Side-chain replacements in an antibody against a CUE domain-containing protein

The target is a CUE domain-containing protein from Micromonosporaceae.

Target sequence (residues named without a prefix): MNRSVTDDAEAESQVPDAEDGALIEILSVLRQHFPEVDDATVVEHVNDIHKRYAAAPVRDFVPLLVEREARATLTRLTGETVPAPDQRAE

Starting antibody Fv (heavy chain H: and light chain L:, each numbered sequentially): VH: EVQLVESGAEVKKPGSSVKVSCMASGGSLRNYPISWVRQAPGQGLEWMGGIIPGIDMTNYAQKFQGRVTITADASTSTVYMELSSLRSEDTAVYYCARGPPGSRGFFALHILGVWGQGTTVTVSS VL: QSALTQPASLSGSPGQSITISCSGSSSDIGDYDDVSWYQQHPGKAPKLIIYDVSKRPSGVSDRLSGSKSGTTASLTISGLQAEDEADYYCSSYASGFSAVFGGGTKLTVL

Predicted complex (target, then binder):
Amino acid sequence: MNRSVTDDAEAESQVPDAEDGALIEILSVLRQHFPEVDDATVVEHVNDIHKRYAAAPVRDFVPLLVEREARATLTRLTGETVPAPDQRAE
Amino acid sequence: EVQLVESGAEVKKPGSSVKVSCMASGGSLRNYPISWVRQAPGQGLEWMGGIIPGIDMTNYAQKFQGRVTITADASTSTVYMELSSLRSEDTAVYYCARGPPGSRGFFALHILGVWGQGTTVTVSS
Amino acid sequence: QSALTQPASLSGSPGQSITISCSGSSSDIGDYDDVSWYQQHPGKAPKLIIYDVSKRPSGVSDRLSGSKSGTTASLTISGLQAEDEADYYCSSYASGFSAVFGGGTKLTVL
């Protein structure tokens, strides 16, 4: 169990807690990997999956599980393989 | 504590556009969902759309799709809402609002802890 | 159109308790859906009074409480005071990256 220094960096600008920050990064990644899927649909799936973990007492792996599940869902919806790794992050 | 300050009241003619600004002071809008909510005279609250400024991700209520545009300048802590093709039924008070820090519901844009003072937009000929 | 149904008006006397309901479908108010409540006095911006079904922001009186059962959320105000006279709105997640408000409840304190 290691707390990252990201809480300190995020605290300098009054940012959301670490789990929220991880989910925002997941949205950014999925948006780039599935550019054909509109933003509202990406958010809908991430949010719906994340809600299933609302009662989980151990939170450390929730973002990882959400990303994996959301990626699988979006892959099924698009019928596509994961986009090439040179896709720009923005 | 963060405060949201909106631009001043507007009087507009039908068919024109309005752009309302919402500036944060005492805090940041980066990575916080920002909603725009309106209220016509004597009516309830109506969600128009929202944005996550840090990743520039937007969504709009279907009623306003095609007429509303929400943009952000995270470096100046300002969000903008532009509504085009105005009609008399767009006469309302327009609010911007932000979720509280550390909220687990920030994606849903329904937890709005900080509100602007509201901008009255009057559409008349 | 609102996916969340509230009574249009309610009234109560000082010192009484009242409960405002907010009913939706299971997709709007399900096991995992959060509900928030807003209080709005005339001419003022709405104020968040309840989030995550039952949590109060700092500075909100413990006379205000929230709960959820099935697809109905409830806001209870105990010990009614004149300052509680206001419009009350519930709100929940709507699909996508969006929100929905109930139609609002006008509370009169007599």

All structures and binding changes here are computational predictions rather than experimental observations.

The first mutant, H:Ile55His/L:Gly96Glu, is predicted to bind worse than the starting design, which remains the running best. H:Ile55, in CDR-H2, packs against target Ile24 and Leu27 and hydrogen-bonds through its backbone to Arg31, while L:Gly96, in CDR-L3, grazes Ala40, Val43 and Glu44. The mutant has no reliable pose. Histidine may suit the hydrophobic patch poorly, or the new glutamate may repel Glu44.

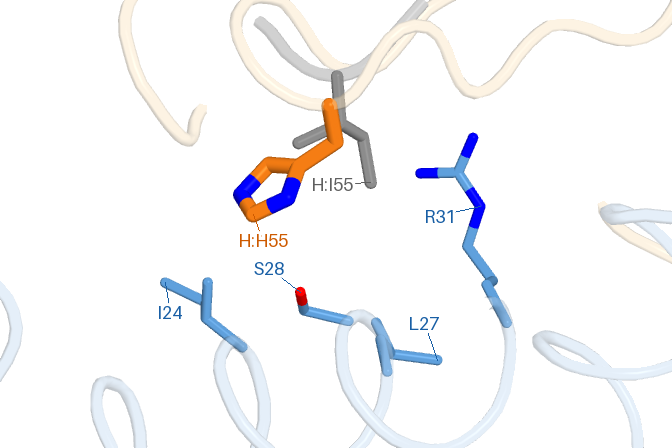
H:Ile55His beside target Ile24, Leu27 and Arg31, with the old side chain gray, the new one orange and target residues blue. Only one of the repeated predictions is pictured each time, with dashes for its possible hydrogen bonds; the text follows the consensus of the predictions, so the two can differ.

H:Tyr32Met/L:Ser95Phe is predicted to be strongly beneficial and becomes the running best. In CDR-H1, methionine packs on Pro16, where tyrosine had no steady contact. In CDR-L3, phenylalanine lies against Thr41 and Glu44, where serine only brushed Glu44. The pose shifts, adding hydrogen bonds from H:Thr58 to Asp39 and L:Tyr93 to Glu44, although H:Phe107 leaves Asn47. Added nonpolar packing may help, but neither replacement can be credited alone.

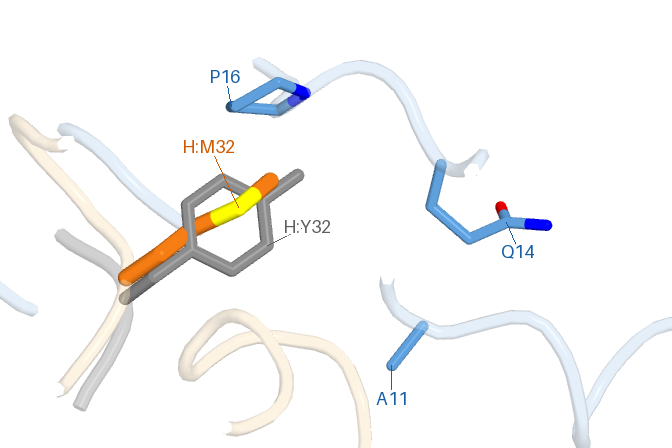
H:Tyr32Met near target Ala11, Gln14 and Pro16, with the old binder laid onto the new pose.

H:Met57Ala is inferior by the score and is dropped. This CDR-H2 methionine spans Leu27, Arg31, Asp39, Val42 and Val43. Alanine keeps only Arg31 and Asp39, and neighboring H:Asp56 loses its backbone hydrogen bond to Arg31. A long, flexible side chain seems necessary to reach the hydrophobic residues.

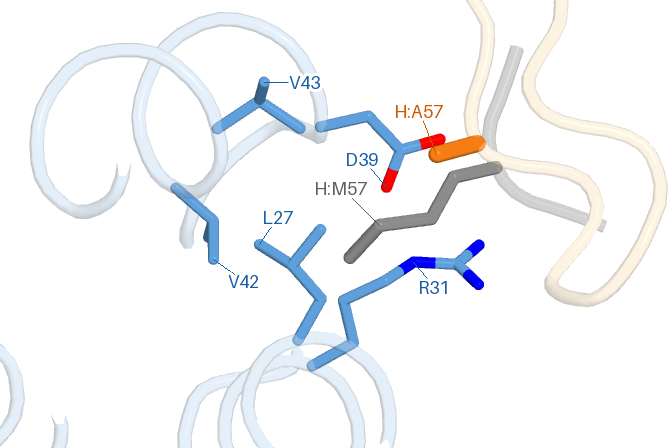
H:Met57Ala among target Leu27, Arg31, Asp39, Val42 and Val43.

L:Gly96Ser/L:Phe97Ile is predicted to bind much worse. In the running best, the glycine backbone hydrogen-bonds to Glu44 and the phenylalanine covers Ala40 and Val43. The mutant cannot be placed with confidence. Isoleucine is hydrophobic too, but may be a poor substitute for a broad ring; serine could also alter the loop.

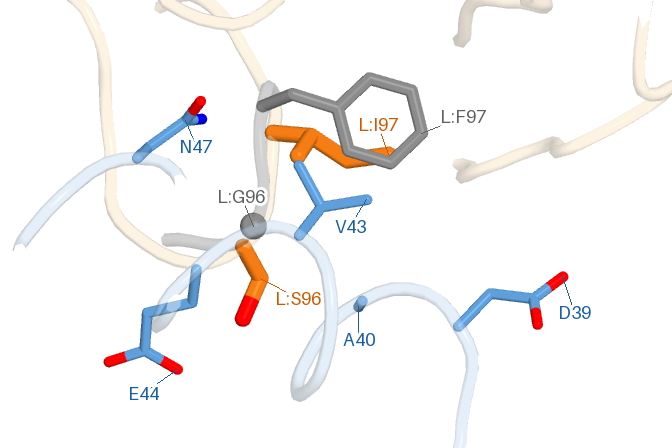
L:Gly96Ser/L:Phe97Ile near target Ala40, Val43 and Glu44.

For L:Asp34Ser, the prediction is strongly deleterious. The CDR-L1 aspartate forms a salt bridge with Lys51, whereas the short, neutral serine makes no lasting contact. As the pose moves, H:Ser103 also loses its hydrogen bonds to Asp20. The charge pair probably helps hold the whole antibody in position.

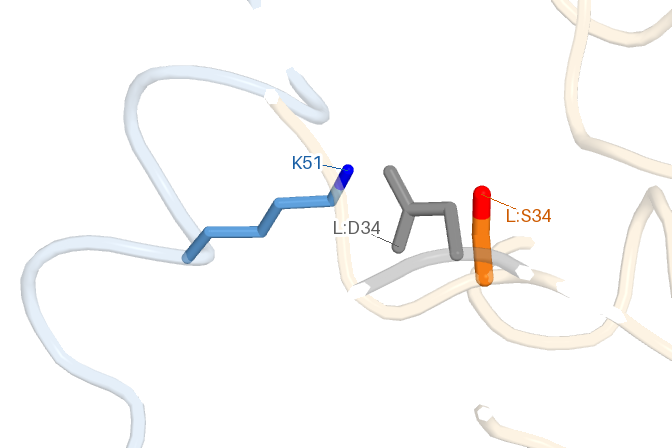
L:Asp34Ser opposite target Lys51.

H:Ile55Asp is far inferior by the score. Isoleucine's packing on Leu27 and backbone bond to Arg31 give way to an uncertain pose. Although Arg31 is nearby, the side chain here faces a hydrophobic surface, where stripping water from a carboxylate is likely to be costly.

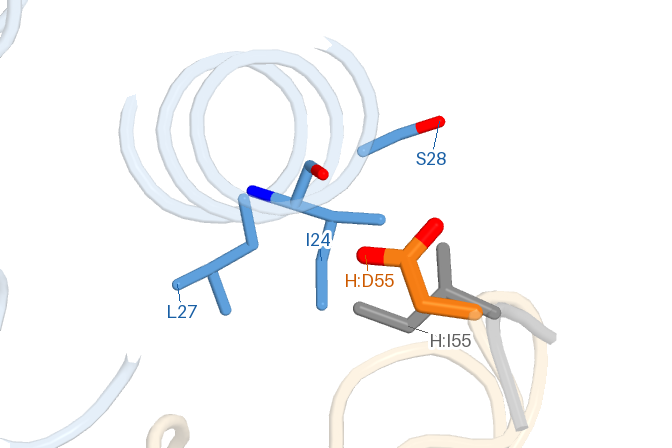
H:Ile55Asp near target Ile24, Leu27 and Ser28, with the mutant laid onto the earlier design's pose.

H:Thr58Asn/L:Phe95Pro is predicted to bind much worse. The CDR-H2 backbone bond to Asp39 and the ring's packing on Thr41 and Glu44 both fade to glancing contacts, and L:Tyr93 loses its hydrogen bonds to Glu44 and Asn47. Proline may distort CDR-L3, though its effect cannot be separated from the asparagine's.

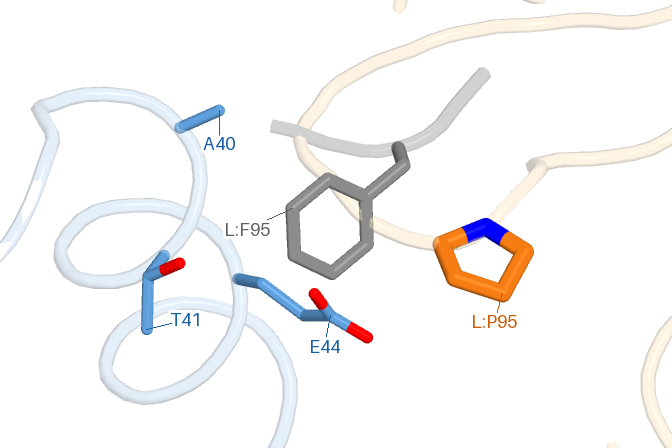
L:Phe95Pro beside target Ala40, Thr41 and Glu44.

L:Phe97Trp is predicted to be beneficial, and it is carried forward in the new running best. Tryptophan retains the packing on Ala40 and Val43, extends it to Glu44 and adds a backbone hydrogen bond to that residue. In the adjusted pose, H:Phe107 regains Asn47. The larger ring appears to cover this helix face more fully.

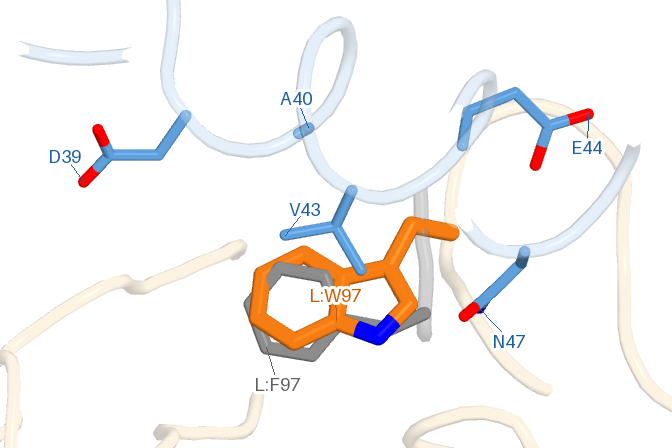
L:Phe97Trp against target Ala40, Val43 and Glu44.

With H:Thr58Arg, predicted binding is much worse. Threonine now only skims Asp39 and Ala40, and arginine skims Asp39 without forming a salt bridge. The local contacts explain little, but the pose shifts and H:Ser103 loses its hold on Glu19 and Asp20. A nearby opposite charge does not guarantee a useful pair.

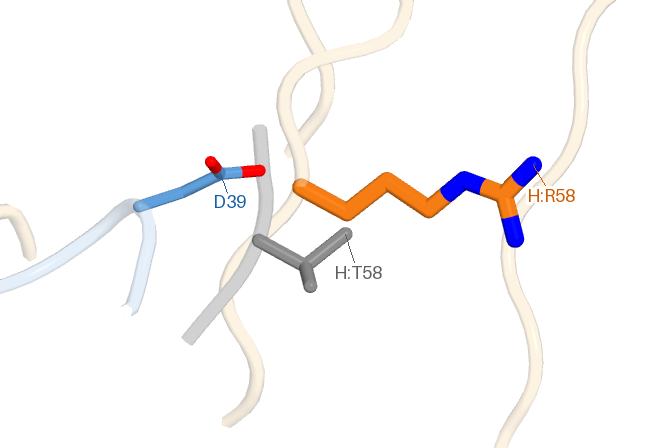
H:Thr58Arg near target Asp39.

H:Ser103Lys is predicted to be strongly deleterious. This CDR-H3 serine sits against Glu19 and Asp20, bonding to Asp20 through both backbone and side chain. Lysine loses all of this and merely grazes Ser13, while H:Phe107 comes off Leu23. Close hydrogen-bond geometry seems to matter more here than complementary charge.

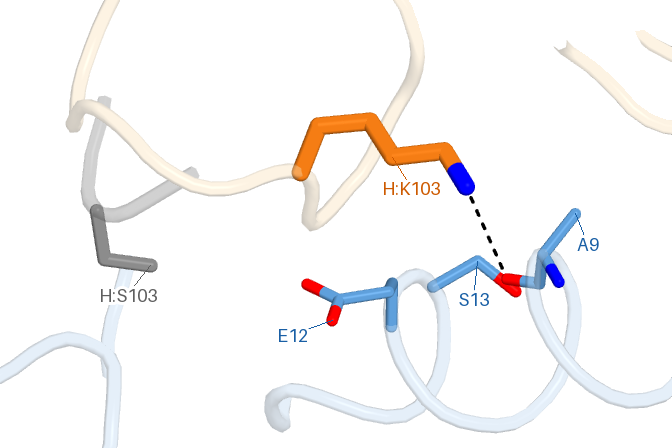
H:Ser103Lys near target Ala9, Glu12 and Ser13, with the old binder laid onto the new pose.

H:Gly102Glu/L:Gly96Val is predicted to be neutral, so the running best stands. The CDR-H3 glycine lightly touched Asp20, Leu23 and His50, and glutamate finds no steady partner. Valine turns slight contact with Ala40 and Glu44 into packing. H:Ser103 loses Glu19 and Asp20, but new backbone hydrogen bonds join H:Gly105 to Asp20 and His50, and H:Phe107 to Asn47. The gains and losses may cancel.

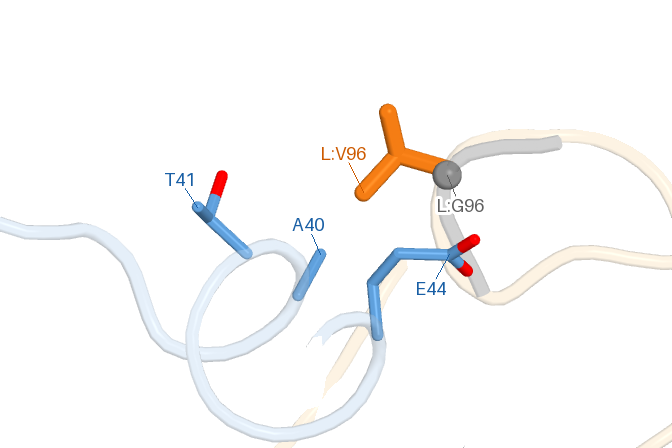
L:Gly96Val beside target Ala40, Thr41 and Glu44.

H:Ile55Pro is about level by the score and is not kept. Proline gives up Leu27 but preserves the packing on Ile24 and the backbone bond to Arg31, and H:Met32 regains contact with Pro16. Set beside the histidine and aspartate mutants, this suggests that nonpolar character matters more here than exact shape.

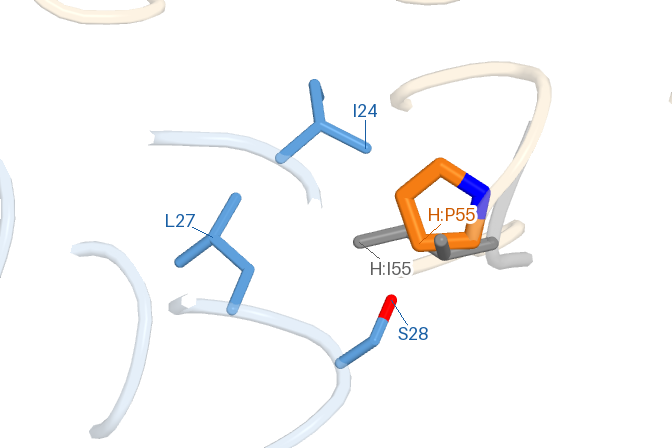
H:Ile55Pro beside target Ile24, Leu27 and Ser28.

L:Asp34Tyr/L:Gly96Asn is predicted to bind much worse and yields no dependable pose. Tyrosine removes the charge that paired with Lys51, while asparagine adds polar bulk near Ala40 and Glu44. Losing the salt bridge is a plausible cause, given L:Asp34Ser, but asparagine may contribute.

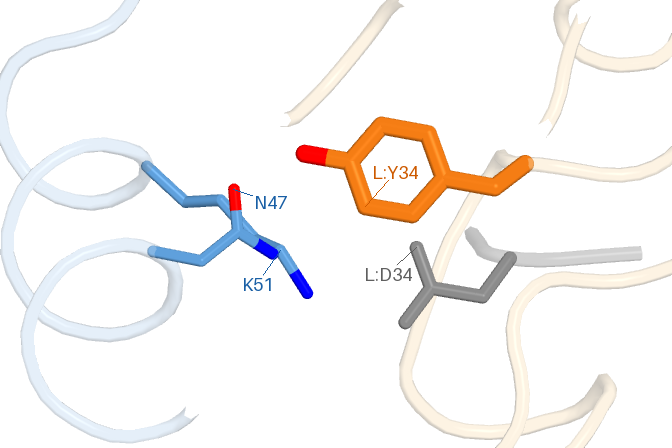
L:Asp34Tyr near target Asn47 and Lys51.

The prediction for H:Ile52Gln is strongly deleterious. This CDR-H2 isoleucine packs on Val43; the polar glutamine has no stable contact. H:Phe106 and H:Phe107 pick up Ile24 and Val46, respectively, but H:Asp56 loses Arg31 and H:Met57 loses Leu27 and Arg31. Isoleucine's compact, branched shape may help seat the entire loop.

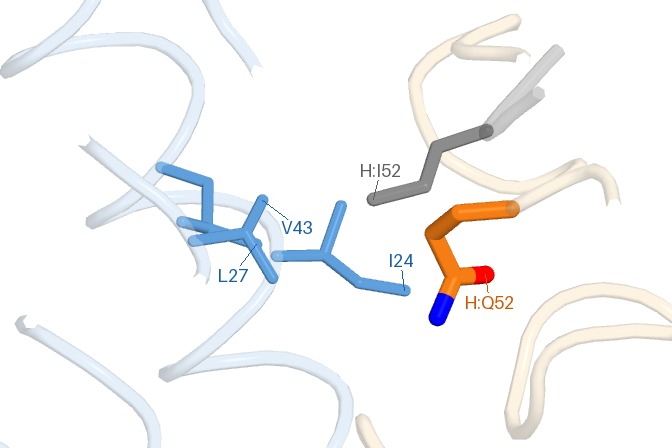
H:Ile52Gln near target Ile24, Leu27 and Val43.

H:Ser103Thr/H:Phe106Arg is far inferior by the score. Serine engaged Glu19 and Asp20, while phenylalanine packed on Asn47, His50 and Lys51 and made a backbone bond to Asn47. Neither new residue holds a contact, and H:Phe107 leaves Val43 and Asn47. Threonine's methyl group may crowd a tight site, or arginine may be repelled by Lys51.

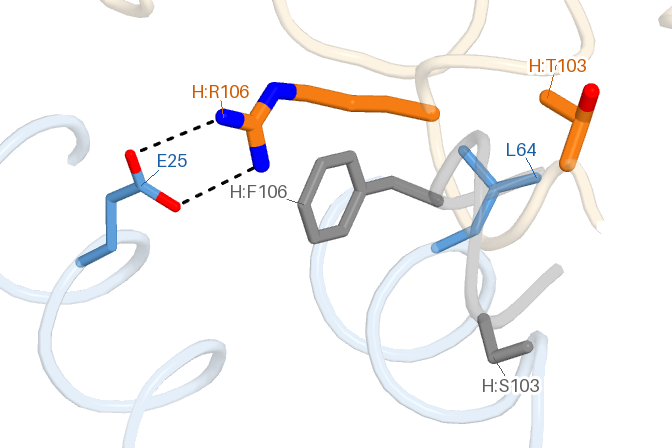
H:Ser103Thr/H:Phe106Arg with target Glu25 and Leu64, the old binder laid onto the new pose.

L:Phe95Ser/L:Trp97Ile is predicted to bind much worse. Position 95 changes little at the interface, since phenylalanine by now only brushes Glu44 and serine's contacts are also faint. Isoleucine keeps Val43 but loses tryptophan's contacts with Ala40 and Glu44. H:Met57 also slips off Leu27 and Val42, and H:Asn59 off Ala40. This fits a preference for a large ring at 97, although isoleucine is never tested alone.

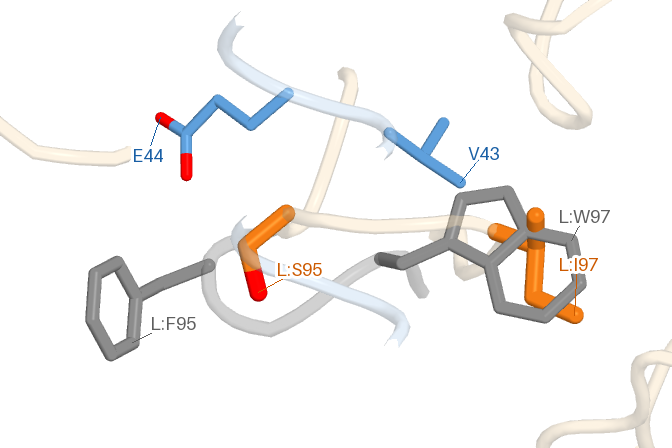
L:Phe95Ser/L:Trp97Ile near target Val43 and Glu44, with the old binder laid onto the new pose.

H:Ile52Met/H:Phe107Tyr is predicted to be strongly deleterious. Methionine touches Ile24 instead of Val43. Phenylalanine lay against Leu23, Ile24, Leu27, Val43 and Asn47, but tyrosine moves to the more polar Asn47, His50 and Lys51, leaving H:Phe106 to cover Leu23, Ile24 and Leu27. CDR-H2 loses contacts with Arg31, Ala40 and Val42. The hydroxyl may be unwelcome in the hydrophobic patch, or methionine may unseat CDR-H2.

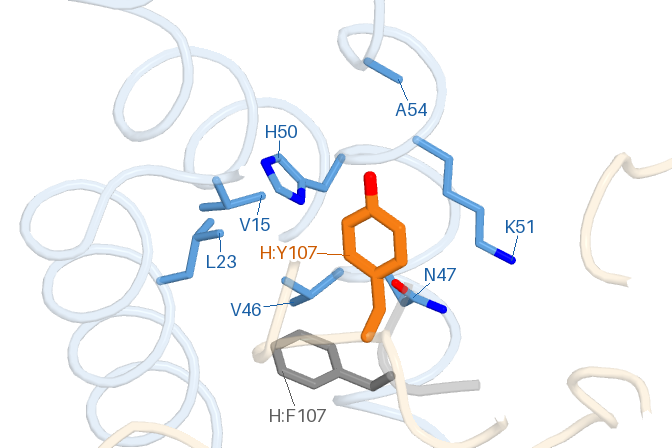
H:Phe107Tyr among target Leu23, Val46, Asn47, His50 and Lys51.

The best design overall carries H:Tyr32Met/L:Ser95Phe/L:Phe97Trp. It has a confidently modelled interface and is predicted to bind much better than the starting design.

Final sequence: VH: EVQLVESGAEVKKPGSSVKVSCMASGGSLRNMPISWVRQAPGQGLEWMGGIIPGIDMTNYAQKFQGRVTITADASTSTVYMELSSLRSEDTAVYYCARGPPGSRGFFALHILGVWGQGTTVTVSS VL: QSALTQPASLSGSPGQSITISCSGSSSDIGDYDDVSWYQQHPGKAPKLIIYDVSKRPSGVSDRLSGSKSGTTASLTISGLQAEDEADYYCSSYAFGWSAVFGGGTKLTVL

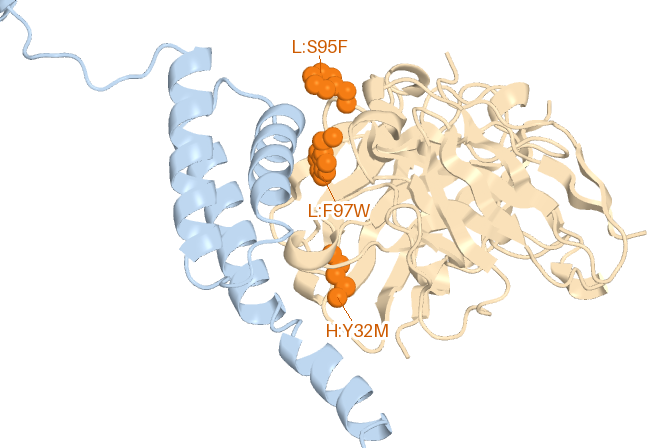
The whole final complex, with the target pale blue, the binder pale orange and side chains that differ from the start as orange spheres.

The predictions favor a binder that covers the target's hydrophobic surface at Leu23, Ile24, Leu27, Val42 and Val43. That calls for phenylalanine at H:107, a long nonpolar side chain at H:57, isoleucine at H:52, and isoleucine or proline at H:55. Tryptophan at L:97 covers Ala40, Val43 and Glu44, and H:Phe106 lies across Asn47, His50 and Lys51. H:Met32 and L:Phe95 are favored as a pair, although neither makes firm contact in the final model.

Around this core, the predictions favor precise polar partners: L:Asp34 for Lys51, H:Ser103 or a nearby backbone group for Asp20, L:Tyr93 for Glu44 and Asn47, and the CDR-H2 backbone for Arg31. They disfavor polar or charged side chains on the hydrophobic patch, smaller ones at H:57 and probably L:97, loss of the charge at L:34, and long basic residues at H:58 or H:103, despite the acidic target residues close by.